The starting design is a nanobody modelled against an alpha-L-arabinofuranosidase C-terminal domain-containing protein from Parabacteroides, possibly just one domain of it.

Target: MEYEYTYQPVIRHYAVSGYDKQTNEVVIKLVNGENTPWNTSINLSNMKSVQSEGMQITLSGMDPDDENSYANPEKVVPVETVLKGIKPSFEMVCQPNSFTILRIPCER

Starting design: EVKLVESGGGLVQPGGSLRLSCAASGSLSSLDIVGWYRQTPGKQRDLVADISNLGVIFYGDSVKGRFTISRDNTKNTVYLQMNSLKPEDTAVYYCYGKDEYDNKYWGQGTQVTVSS

Predicted starting complex, target first:
Amino acid sequence: MEYEYTYQPVIRHYAVSGYDKQTNEVVIKLVNGENTPWNTSINLSNMKSVQSEGMQITLSGMDPDDENSYANPEKVVPVETVLKGIKPSFEMVCQPNSFTILRIPCER
Amino acid sequence: EVKLVESGGGLVQPGGSLRLSCAASGSLSSLDIVGWYRQTPGKQRDLVADISNLGVIFYGDSVKGRFTISRDNTKNTVYLQMNSLKPEDTAVYYCYGKDEYDNKYWGQGTQVTVSS
């Protein structure tokens, strides 16, 4: 019996945000379920003291030729990069078939 | 525990405008994010716009600059103002919400048809 991690397969593009009170960061999750890059517009103008640098964590690398291999956490290695030049309103390009997490220091 | 009910869909000519409303039966403040997704036949649901309880807003690139999401906490309602409508905007529009426990709530959908 196959167990499904369902929120990605039925949605082409998905975006949510929350706030991490322990680290004082907005945490943004972006899902691109398509085989092409996805550009989304992100508006943080209601947040205070938005820093110009943050962290981007990208999970991709699902093998499109191996449909019997569901995402195994040990097989999908997060790629961490520094996100620079953050403005309160900006665009983000998400890689095909990816989950992107942004952690941006700011105040509520 | 939260029910979402959409209204305001309909038939409109290209270049026209519509305003969608989503009324929440529970408290809108219990949702981390609320927004709008749309679906055409044979395709998966796609993000149109959403707004978090922090006021963080996301737009899909195909609607940026034409659509505006807003919320009215006193009326427990989320709005999508759709301007400069194109035939490509024809879809069923669903109100969507997610709470802090990752429970997801979908409305029944409202049809928007843009045709001359």

Numbering runs sequentially along each chain, not by an antibody scheme. The binder's CDR2 lies alongside the target strand T40 to N43, pairing backbone to backbone, while its framework and CDR3 cover target V10 to V16. All structures and outcomes here are computed predictions, and real binding may differ.

Problem: In CDR2, binder S52 hydrogen-bonds to target S17. What does S52->I do?

Solution: The swap is predicted to be severely damaging, and the binder has no reliable placement. Isoleucine probably adds unwelcome bulk while giving up a polar group.

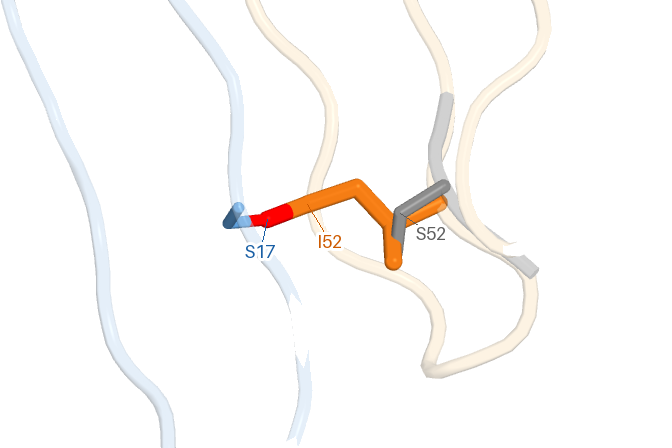
S52->I beside target S17, with the old side chain gray, the new one orange and the target blue. Throughout, dashed lines are the polar contacts of just the one model drawn; a bond that most other predictions lack is treated as absent in the text.

Problem: Binder L54 rests on target G18 and Y19, and Y59 bonds through its backbone to target T40 and S41. How do L54->D and Y59->S fare together?

Solution: The modelled interaction gets stronger, and both swaps are kept. D54 touches target M47 and forms a salt bridge with target R108, while S59 preserves the backbone bonds. The charge pair is a plausible cause, though this variant cannot separate the swaps.

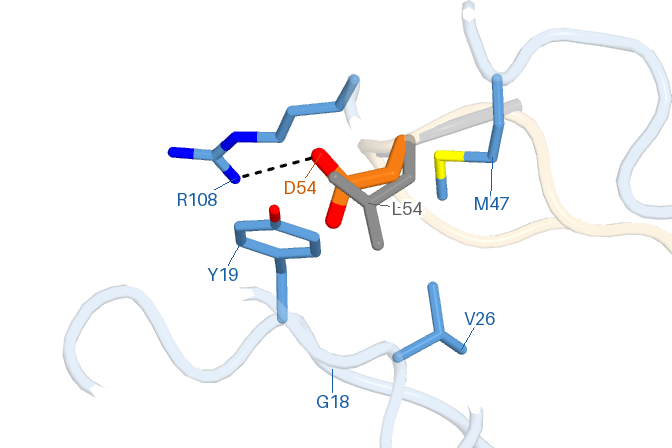
L54->D with target G18, Y19, M47 and R108.

Problem: Binder F58, in CDR2, nestles among target A15, V16, S17, I28, L30 and I42. What follows from F58->K?

Solution: This variant is expected to be a far weaker binder, with no dependable pose. The patch is largely hydrophobic, so it likely suits an aromatic ring much better than a charge.

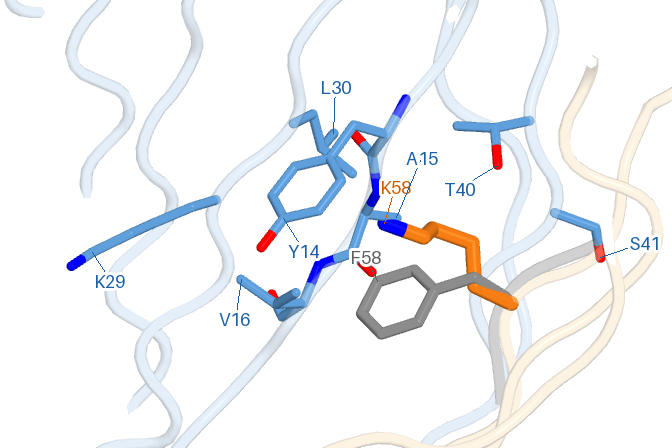
F58->K, laid onto the earlier design's pose, near target A15, V16 and L30.

Problem: In CDR3, binder K104 leans on target Y14. What is the effect of K104->S?

Solution: The swap is predicted to be advantageous and joins the best design so far. Serine makes no lasting contact with the target, so the contacts leave the gain unexplained.

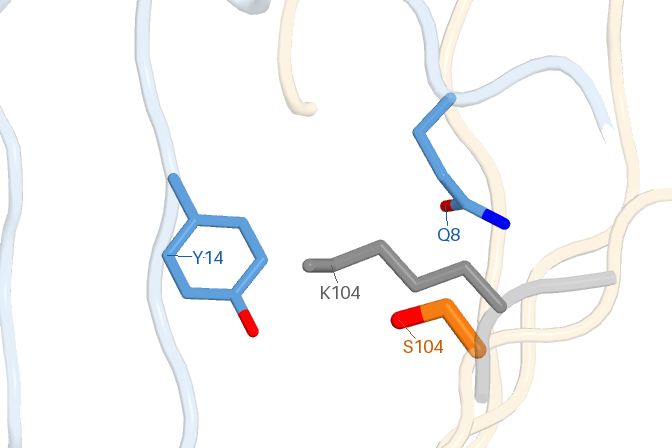
K104->S with target Q8 and Y14.

Problem: In the best design so far, binder S52 only grazes target S17. How does S52->T compare?

Solution: It is predicted to be tolerated, without a gain, so serine stays. Threonine also just brushes target S17, and its small, polar side chain probably behaves much like serine's.

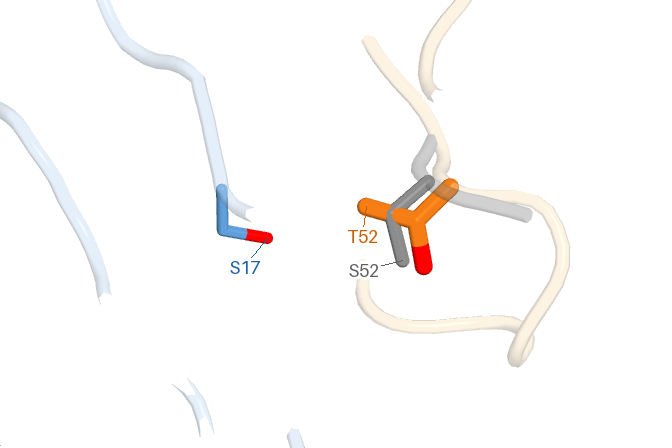
S52->T beside target S17.

Problem: Binder V56 touches target L44, and S59 holds target T40 and S41 by its backbone. What happens with V56->I and S59->Y?

Solution: The modelled interaction gets weaker, and the pair is dropped. Y59 keeps the backbone bonds, while I56 extends to target S17, V26 and M47 as well as L44. Touching more of the target evidently need not mean a better fit.

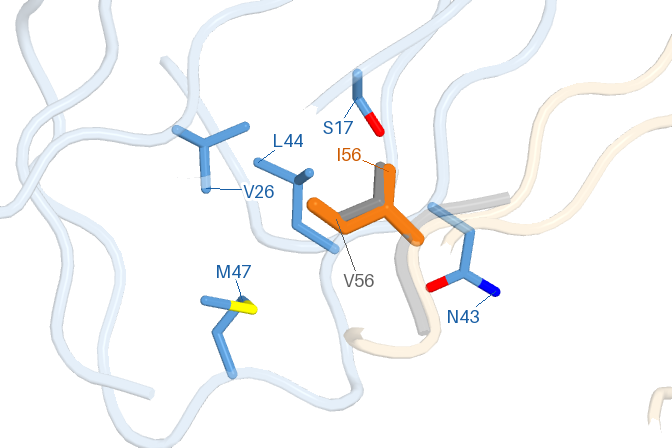
V56->I among target S17, V26, L44 and M47.

Problem: Binder S59 bonds to the backbone of target S41 and to T40. What does S59->Y do alone?

Solution: Predicted binding is about unchanged, and serine remains. The same bonds persist, presumably because they use the binder's main chain. This points to V56->I as the liability in the previous variant, and to L54->D as the source of the earlier gain.

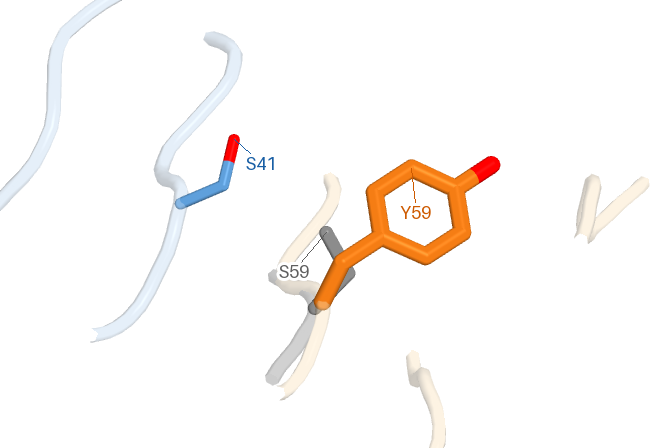
S59->Y beside target S41.

Problem: At the same position, facing target T40 and S41, what comes of S59->F?

Solution: Phenylalanine is predicted to be tolerated but is not adopted. The backbone bonds survive again, suggesting that neither a hydroxyl nor a ring matters much here.

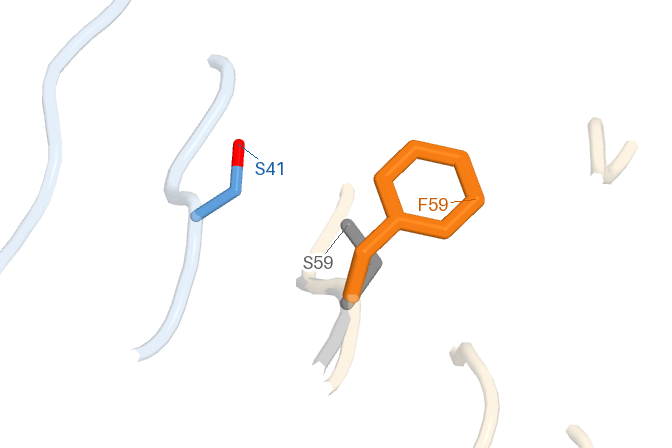
S59->F beside target S41.

Problem: Binder D50, in CDR2, makes only glancing contact with target A15. How does D50->V fare?

Solution: The variant is expected to be a stronger binder and becomes the best design so far. V50 scarcely reaches target A15 either, but its neighbours shift: binder Y37 bonds to the backbone of target H13, L47 meets target Y14, and S52 bonds to target S17, while some contacts with target R12 disappear. Removing a charge beside a nonpolar surface may help the interface settle.

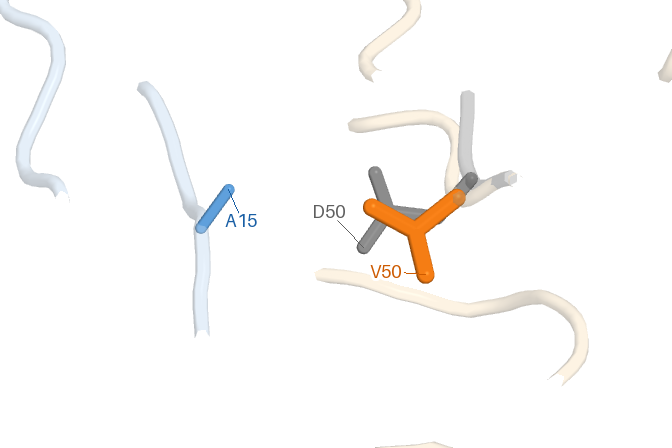
D50->V beside target A15.

Problem: Binder V56 sits against target L44 and M47, and Y96, in CDR3, against target Y14. What results from V56->M with Y96->V?

Solution: The modelled interaction gets much weaker, so neither is retained. M56 spreads onto target S17 and V26, V96 loses hold of the target, and binder F58 slips off target V16 and L30. Crowding at 56, the missing ring at 96, or both could be responsible.

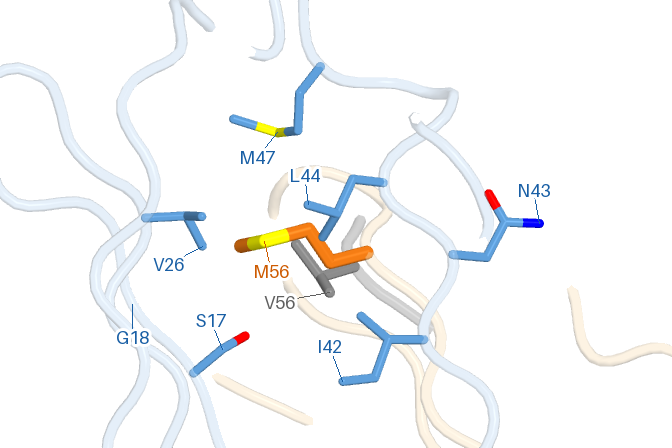
V56->M among target S17, V26, L44 and M47.

Problem: Binder V50 lies at the fringe of target A15, and I57 pairs its backbone with target N43. What do V50->F and I57->Q bring?

Solution: Together they are predicted to be neutral, and the best design so far stands. F50 contacts target Y14 and A15, and Q57 maintains the pairing. There appears to be room for a ring at 50, while 57 probably works mainly through its backbone.

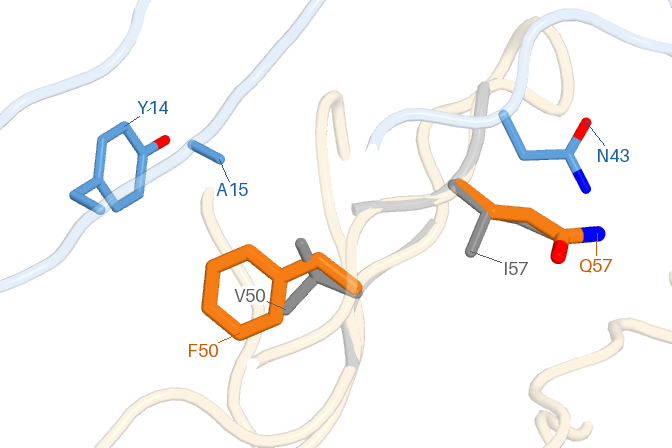
V50->F and I57->Q with target Y14, A15 and N43.

Problem: Binder G55 bonds through its backbone to target N46, as S59 does to target T40 and S41. What is the result of G55->I with S59->G?

Solution: A far weaker binder is expected, and both swaps are discarded. I55 occupies the patch of target S17, V26, L44 and M47, while binder V56 leaves target L44 and D54 loses its salt bridge. G59 bonds to target W38 instead of its former partners. CDR2 seems to have shifted, and either swap could be the cause.

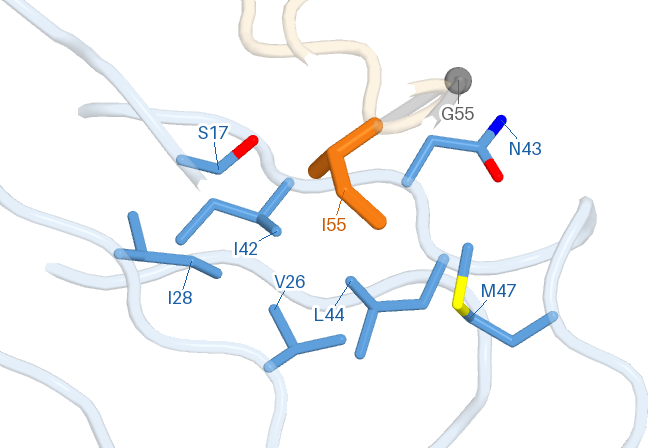
G55->I among target S17, V26, L44 and M47.

Problem: With V50 in place, binder S52 both touches and hydrogen-bonds to target S17. How does S52->T do in this setting?

Solution: The modelled interaction holds about level, and serine is retained. Threonine hardly meets target S17, which suggests that this hydrogen bond is dispensable.

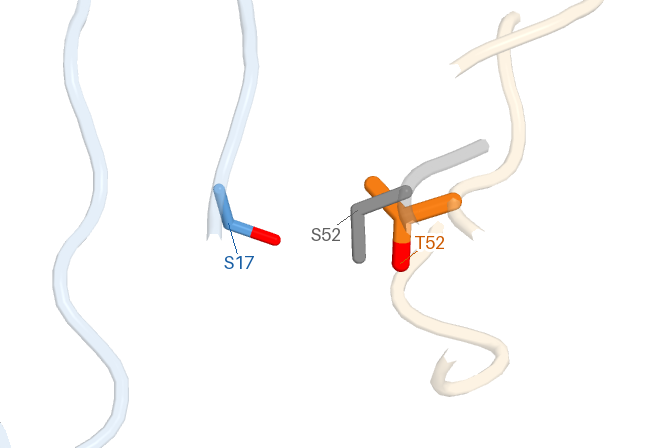
S52->T next to target S17.

Problem: Starting again from binder S52 and its bond to target S17, what does S52->D do?

Solution: Aspartate is predicted to be tolerated, though it is not carried forward. It keeps a hydrogen bond to target S17, and binder D54 takes over from G55 in bonding to target N46. A short polar side chain seems to fit even when charged.

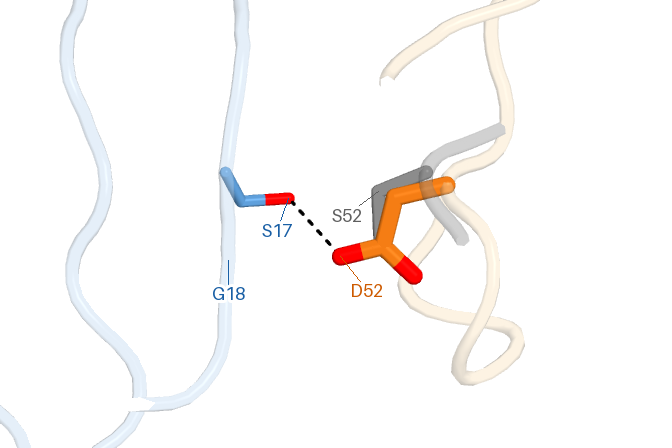
S52->D with target S17 and G18.

Problem: What about S52->H, at that same contact with target S17?

Solution: The swap is predicted to be highly damaging and is set aside. H52 bonds to the backbone of target S17, but binder L47 loses target Y14 and W38. Since isoleucine also fares poorly, bulk is the likely trouble, and a hydrogen bond cannot make up for it.

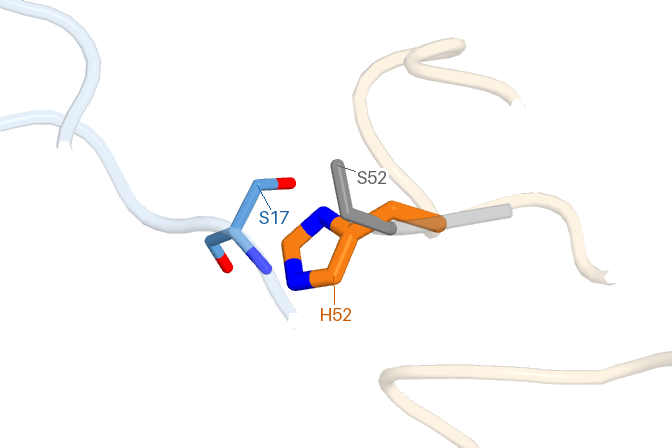
S52->H beside target S17.

Problem: Binder G55 makes a backbone hydrogen bond to target N46. What follows from G55->R?

Solution: The modelled interaction gets far weaker, with no trustworthy pose, so glycine stays. As with isoleucine here, a large side chain may disturb a turn that relies on glycine's small size and flexibility.

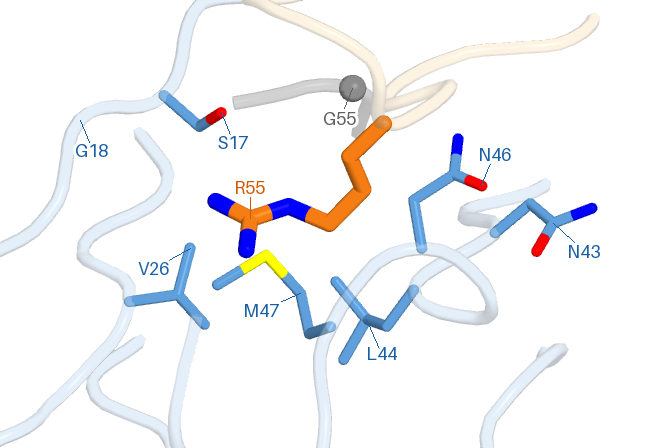
G55->R, laid onto the earlier design's pose, near target S17, L44, N46 and M47.

The best design overall carries D50->V, L54->D, Y59->S and K104->S. It is expected to be a much stronger binder than the start, and its interface is modelled with confidence.

Final design: EVKLVESGGGLVQPGGSLRLSCAASGSLSSLDIVGWYRQTPGKQRDLVAVISNDGVIFSGDSVKGRFTISRDNTKNTVYLQMNSLKPEDTAVYYCYGKDEYDNSYWGQGTQVTVSS

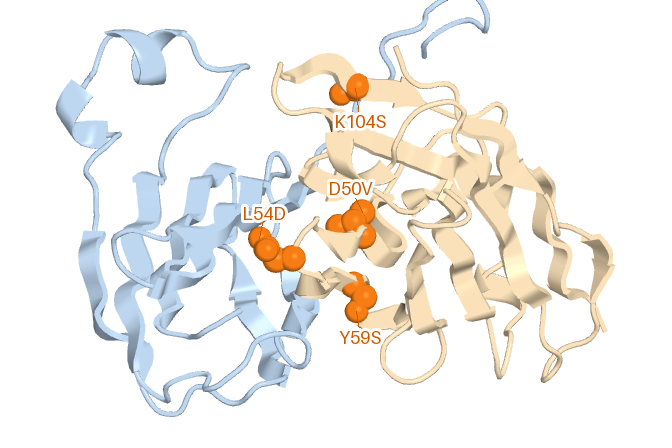
The final complex, with the target pale blue, the binder pale orange and the changed side chains as orange spheres.

For this target, the predictions favor an interface built on CDR2. Keep aromatic F58 in the hydrophobic patch around target I28, L30 and I42, and preserve the backbone bonds from binder 57 and 59 to the target strand T40 to N43, where side chains can vary. They also favor aspartate at 54 facing target R108, glycine at 55, compact valine at 56, a small polar residue at 52, a nonpolar one at 50 and serine over lysine at 104. Binder Y37, L47 and Y96 support the interface around target H13 and Y14, though none is varied alone. The changes to avoid, by these predictions, are lysine at 58, bulky side chains at 52 or 55, and probably anything larger than valine at 56.